# Substitutions in a minibinder against a Moraxellaceae TPR repeat protein

The target is a TPR repeat protein from Moraxellaceae.

Target sequence: MTFPNTSIIRKSTIFLAAAMLSFSAMAADFDQTQRLANQGDVDSQFNLGLMYSQGEGVRQDYSKARQWYEKAANQGSAEAQANLGYIYQYGEGVRQDYAKAREWYTKSANQGIAEAQFNLGVMYSQGEGVRQNRAIAKEWFGKACDNGDQGGCDNYRMLNQR

Starting binder sequence: MRPRILISERFAARLAEHFLEYVEENGVDEVDEEELDRVAEFIARKLDKDLETIRRALEQMLEALQ

Computed backbone of the complex, before any changes:
Amino acid sequence: MTFPNTSIIRKSTIFLAAAMLSFSAMAADFDQTQRLANQGDVDSQFNLGLMYSQGEGVRQDYSKARQWYEKAANQGSAEAQANLGYIYQYGEGVRQDYAKAREWYTKSANQGIAEAQFNLGVMYSQGEGVRQNRAIAKEWFGKACDNGDQGGCDNYRMLNQR
Amino acid sequence: MRPRILISERFAARLAEHFLEYVEENGVDEVDEEELDRVAEFIARKLDKDLETIRRALEQMLEALQ
């Protein structure tokens, strides 16, 4: 029996994660982010969407998060496109819509976003909004793996073994 | 299989920080799934956010660390 099927997280792993994230994390000021987003800055529009989705610096509001993600996604933000796909897949602040989820994920995945590539793999693997197709799912998981998503690697190997 | 959502680096850092706070306060060296539920409840109270949002983000962050 392999130990990876048990979700055990060691204190040292948590410590390293906290140290790494604290080093890389810069506090984003809500007022500054909002100002830049209103001026059309695509990265700020995406970040403002994140703030509303997570309740960071502002009261959580999924509907406002979606609106800001849409502005950023329509400007080509691959990250915003990925999170819009997620929003429609789960119905966060909108009615669930797998077809819209797939469309947004596809745009994001074609720009190299590993999370969107993984999520398309899930949709094709499970037949969510598309006819189930494990060959297509394997291809998307492989791309996610190539872009550093370990879950993509694991699912690619699993589907490759049949 | 759980779909991915992109979260901010600051939000991820706050999750990791309070996760570490929990393990240090409770003297745990390893966290299994049962303990992870308690971690999620702890963080949800600390950040005043709903448990499902915290649980999803934690699982995603920890999966990325493996």

All structures and binding effects described here, however plausible, are computed and have not been measured.

## Round 1: p.Ala12Val

With p.Ala12Val in the binder's first helix, predicted binding is unchanged from the starting design, which is the initial reference. Alanine and valine both lie against target Leu21, so the extra nonpolar bulk reaches no new partner. The substitution is not kept.

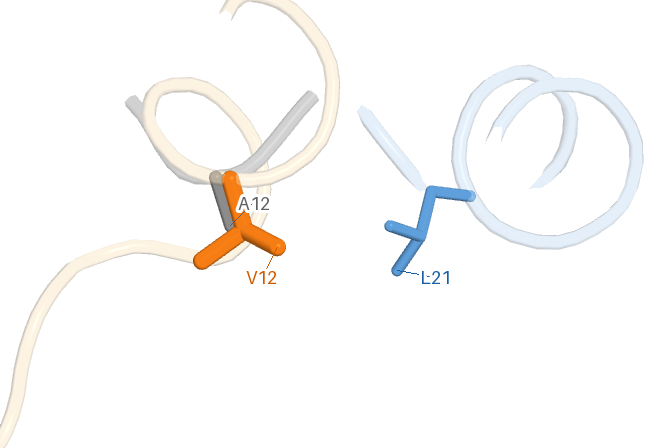
p.Ala12Val beside target Leu21, with the old side chain in gray, the new one in orange and the target in blue. Throughout, dashed lines are the polar contacts of just the one model drawn; the discussion ignores those that don't recur across predictions.

## Round 2: p.Glu30Leu

The strand substitution p.Glu30Leu comes out level with the reference in the prediction and is set aside. Glutamate touches target Ile8 and forms a salt bridge with target Arg10. Leucine contacts both without a charge, suggesting that the ion pair is replaceable.

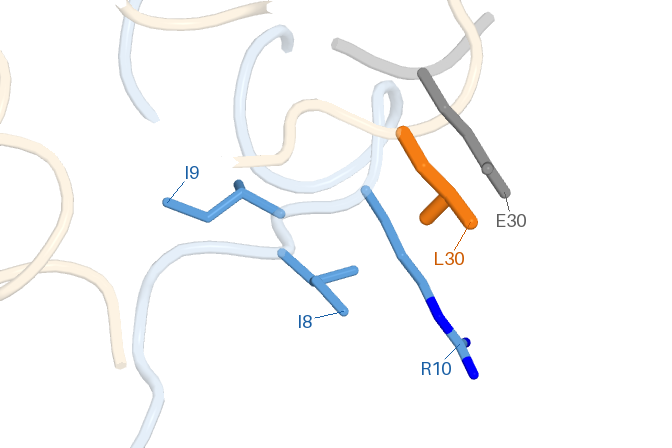
p.Glu30Leu with target Ile8, Ile9 and Arg10.

## Round 3: p.Leu6Arg and p.Val31Glu

Together, p.Leu6Arg and p.Val31Glu reduce predicted binding, and both are dropped. In the reference, loop residue Leu6 nestles among target Phe46, Glu79, Asn83 and Glu115, while strand residue Val31 pairs its backbone with target Ile9. The variant cannot be placed reliably on the target. Charge may be poorly tolerated at either hydrophobic position, but the two effects cannot be separated.

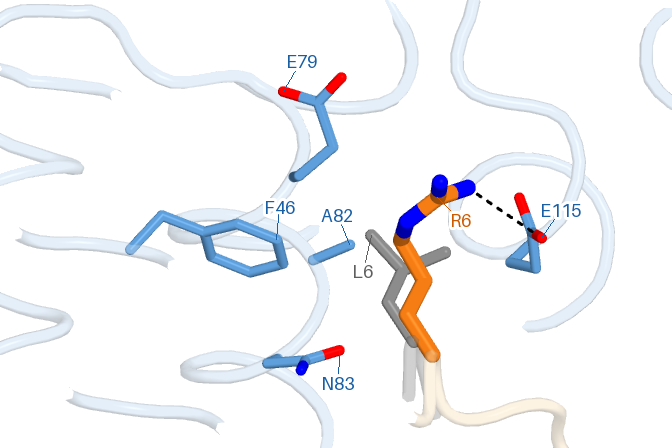
p.Leu6Arg with target Phe46, Glu79, Ala82, Asn83 and Glu115.

## Round 4: p.Leu20Met

In the first helix, p.Leu20Met makes no appreciable difference in silico. Methionine preserves leucine's contacts with target Ile14 and Phe15 and also reaches target Ala18. This hydrophobic patch apparently accepts either shape, and Leu20 stays.

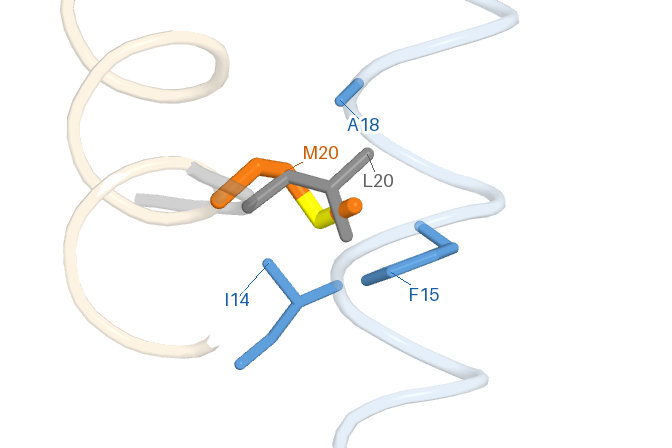
p.Leu20Met with target Ile14, Phe15 and Ala18.

## Round 5: p.Glu25Arg and p.Lys49Arg

The design carrying p.Glu25Arg and p.Lys49Arg is equivalent to the reference by the score and is not adopted. Position 25, in the first helix, has no persistent target contact in either form. At loop position 49, arginine retains lysine's hydrogen bonds to the backbone of target Gln54 and Gly55, while its packing shifts from the former to the latter. The two long cations seem to play much the same part.

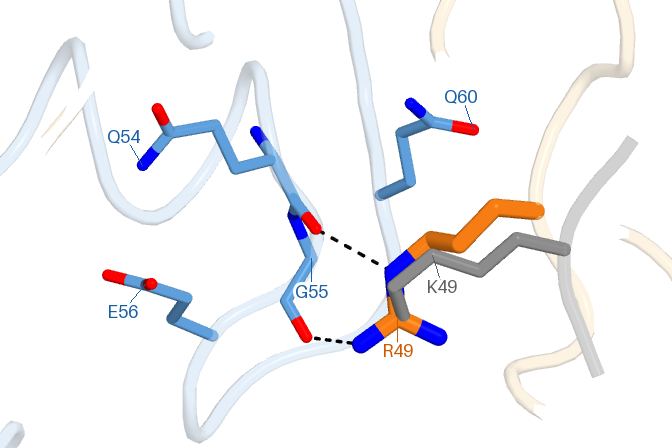
p.Lys49Arg with target Gln54, Gly55, Glu56 and Gln60.

## Round 6: p.Ile7Ser and p.Leu65Asn

With p.Ile7Ser and p.Leu65Asn, the design is expected to be a weaker binder, so the reference stands. Ile7, in the N-terminal loop, rests on target Gln54, and Leu65, in the third helix, meets target Thr13 and Ala17. No dependable arrangement of the complex emerges for the variant. Lost nonpolar packing is a plausible cause, though either substitution could be responsible.

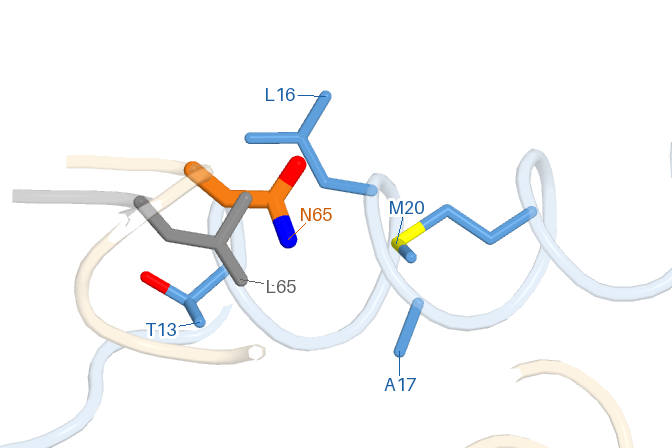
p.Leu65Asn with target Thr13, Leu16, Ala17 and Met20.

## Round 7: p.Lys49Leu

Predicted binding is greatly improved by p.Lys49Leu, which becomes part of the reference. Leucine gives up lysine's hydrogen bonds to the backbone of target Gln54 and Gly55, and leans against target Gln54 and Gln60. The neighboring binder residue, Asp50, gains hydrogen bonds to target Gln60 and Tyr62, while binder Arg14 loses its salt bridge with target Glu56. A shorter, uncharged side chain may let this loop settle against the target in a way that outweighs the lost bonds.

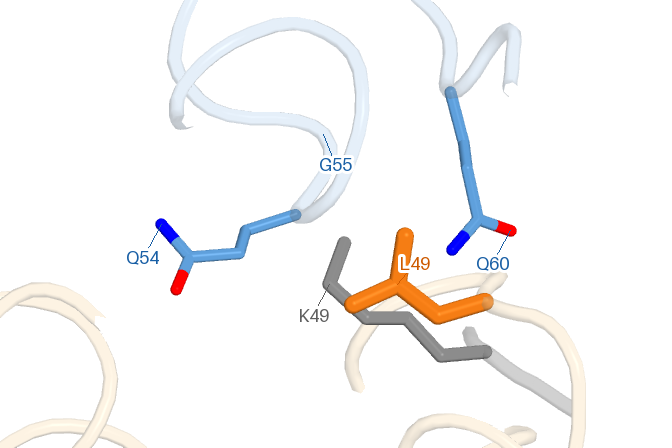
p.Lys49Leu with target Gln54, Gly55 and Gln60.

## Round 8: p.Phe11Tyr

The first-helix substitution p.Phe11Tyr leaves predicted binding about the same and is not retained. Both rings lie against target Gln54, and the added hydroxyl finds no hydrogen-bond partner on the target. New contacts at binder Met1 and Pro3 may be offset by losses at binder Leu49, Asp50 and Thr53.

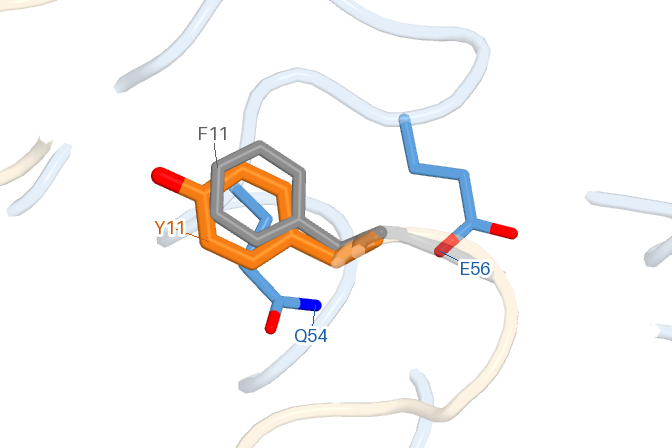
p.Phe11Tyr with target Gln54 and Glu56.

## Round 9: p.Glu25Arg

On its own, p.Glu25Arg performs on a par with the reference in silico. Neither side chain engages the target consistently, which probably explains why reversing the charge matters so little. Glu25 is kept.

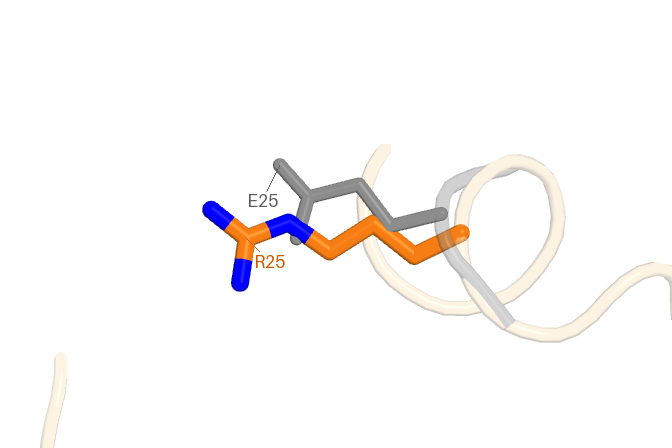
p.Glu25Arg, with no target residue near enough to be drawn.

## Round 10: p.Leu20Ile

The design with p.Leu20Ile is expected to bind about as well as the reference and is not taken further. Isoleucine covers target Ile14 and Phe15 just as leucine does. Along with the methionine result, this suggests that the exact shape of the hydrophobic side chain matters little here.

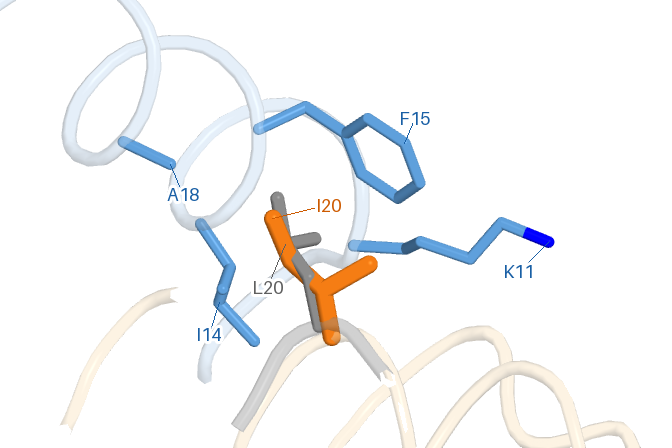
p.Leu20Ile with target Lys11, Ile14, Phe15 and Ala18.

## Round 11: p.Leu49Val

With p.Leu49Val, the design comes out ahead in the prediction and becomes the reference. Whereas leucine presses against target Gln54 and Gln60, valine only grazes these residues and target Gly55. Farther away, binder Glu33 gains contact with target Met1 and Phe3, and binder Leu36 with target Phe3. The local contacts do not explain the gain, although a compact side chain may simply be easier to accommodate.

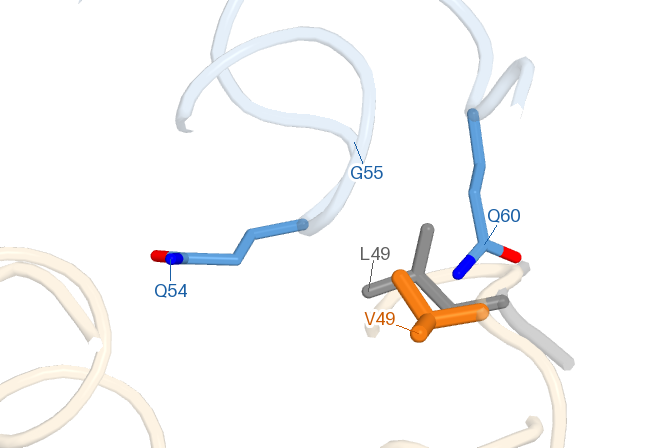
p.Leu49Val with target Gln54, Gly55 and Gln60.

## Round 12: p.Arg4Tyr and p.Ala12Trp

The combination of p.Arg4Tyr and p.Ala12Trp underperforms in silico and is discarded. At loop position 4, tyrosine keeps arginine's contacts with target Glu115 and Phe118 and its backbone hydrogen bond to target Asn119, but the salt bridge with target Asp149 becomes a hydrogen bond. Tryptophan, like Ala12, touches only target Leu21. Losing a cation beside acidic residues could account for the decline, as could the bulk of tryptophan.

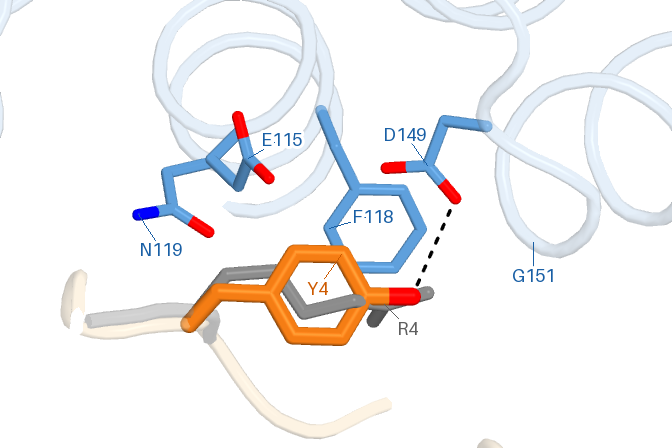
p.Arg4Tyr with target Glu115, Phe118, Asn119, Asp149 and Gly151.

## Round 13: p.Leu6Ile and p.Arg56Val

The design with p.Leu6Ile and p.Arg56Val is superior by the score, and both are carried forward. Ile6 loses leucine's contact with target Phe46, but stays against target Glu79 and Glu115 and adds a backbone hydrogen bond to target Gln54 alongside that to target Asn83. In the third helix, Val56 still touches target Tyr86, without arginine's hydrogen bond to it or salt bridge with target Glu92.

Nearby, binder Val49 and Asp50 gain contacts with target Gln60, although Asp50 also approaches the like charge of target Glu92. Better seating of either loop could underlie the gain, and neither substitution can be credited alone.

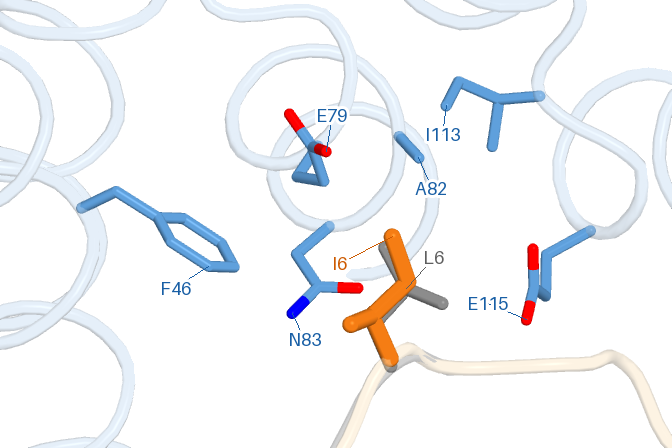
p.Leu6Ile with target Phe46, Glu79, Ala82, Asn83, Ile113 and Glu115.

## Round 14: p.Val49Lys

Under p.Val49Lys, predicted binding is sharply reduced, and Val49 remains. Lysine abandons valine's contact with target Gln60 and returns to target Gln54, hydrogen bonding to its backbone. Binder Asp50 loses its backbone hydrogen bond to target Gln60, and binder Ile6 its bond to target Gln54. A salt bridge gained between binder Arg10 and target Glu56 does not compensate. Mirroring round 7, this suggests that a long cation here hinders the loop's approach to target Gln60.

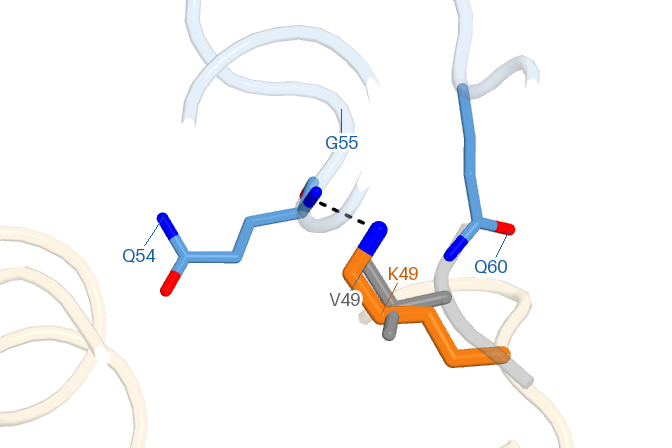
p.Val49Lys with target Gln54, Gly55 and Gln60.

## Round 15: p.Glu30Ile

By the score, p.Glu30Ile is neither superior nor inferior, and it is left out. Isoleucine keeps glutamate's contact with target Ile8 but loses all interaction with target Arg10. The salt bridge again appears dispensable.

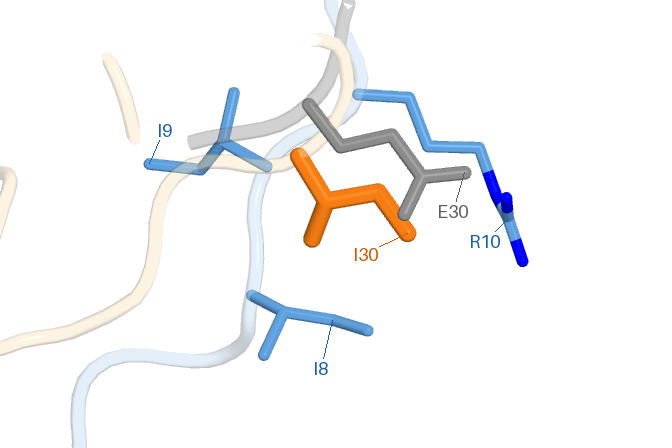
p.Glu30Ile with target Ile8, Ile9 and Arg10.

## Round 16: p.Glu30Asp

Predicted binding is essentially unaffected by p.Glu30Asp, so Glu30 stays. The shorter acid leaves target Ile8 and Arg10 and hydrogen bonds to target Ser7, while binder Val31 gains backbone pairing with target Ile8. The strand may depend more on its backbone than on the side chain at position 30.

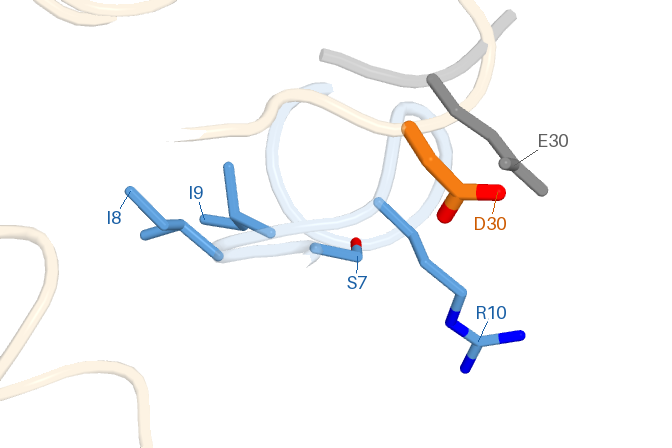
p.Glu30Asp with target Ser7, Ile8, Ile9 and Arg10.

## Round 17: p.Val23Ile

In the first helix, p.Val23Ile roughly matches the reference in the prediction and is not adopted. Isoleucine maintains valine's contact with target Lys11 and extends to target Ile14, but the extra packing seems to add little.

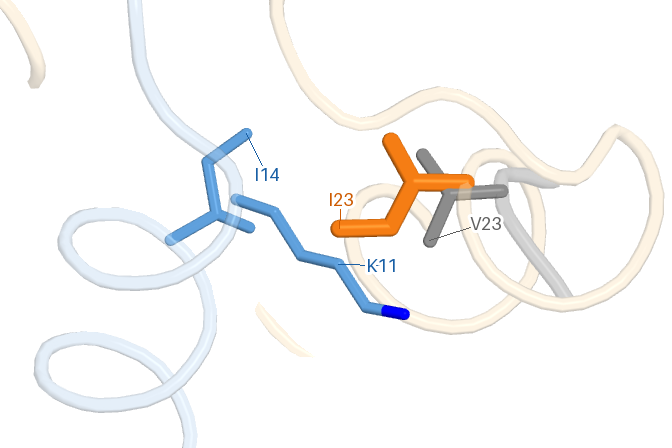
p.Val23Ile with target Lys11 and Ile14.

## Final design

The best design is that of round 13, which differs from the start by p.Leu6Ile, p.Lys49Val and p.Arg56Val. It is expected to be a much stronger binder than the starting design, and its interface is predicted with confidence.

Final binder sequence: MRPRIIISERFAARLAEHFLEYVEENGVDEVDEEELDRVAEFIARKLDVDLETIRVALEQMLEALQ

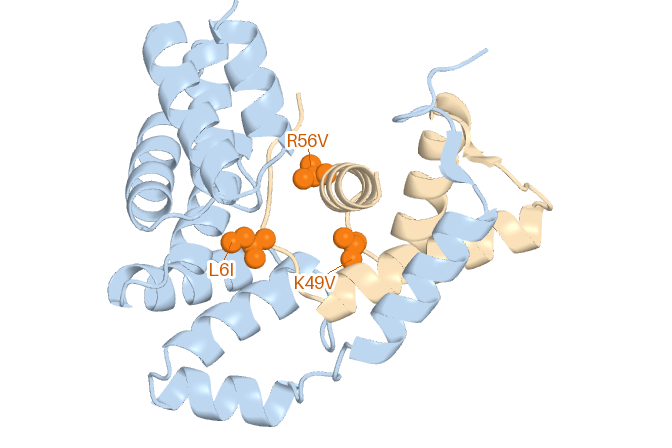
The final complex, with the target in pale blue, the binder in pale orange and side chains that differ from the start as orange spheres.

## What the predictions favor

The clearest preference is at binder position 49, where the predictions favor a compact, uncharged side chain: valine over leucine, and either well over lysine. Arginine appears no better than lysine. In the final model, this loop and the adjoining helix meet target Arg59, Gln60 and Tyr62 through Asp48, Asp50 and Thr53, respectively.

The binder's N-terminal loop also carries much of the modelled interface. Arg4 pairs with target Asp149, Pro3 and Ile5 lie on target Tyr86, and backbone hydrogen bonds reach target Gln54, Asn83 and Asn119. Ile6 and Val56 are favored as a pair. Elsewhere, nonpolar binder residues 12, 19, 20, 62 and 65 cover target Ile9, Ile14, Phe15, Ala17 and Leu21, while binder Asp29 and Val31 pair with the target backbone. Positions 25 and 30 tolerate changes of charge, and conservative changes at 11, 12, 20 and 23 bring no predicted gain.

Besides a long cation at 49, the predictions disfavor charges at 6 and 31, small polar residues at 7 and 65, and large aromatics at 4 and 12, although each of these last three warnings rests on a pair tested only together.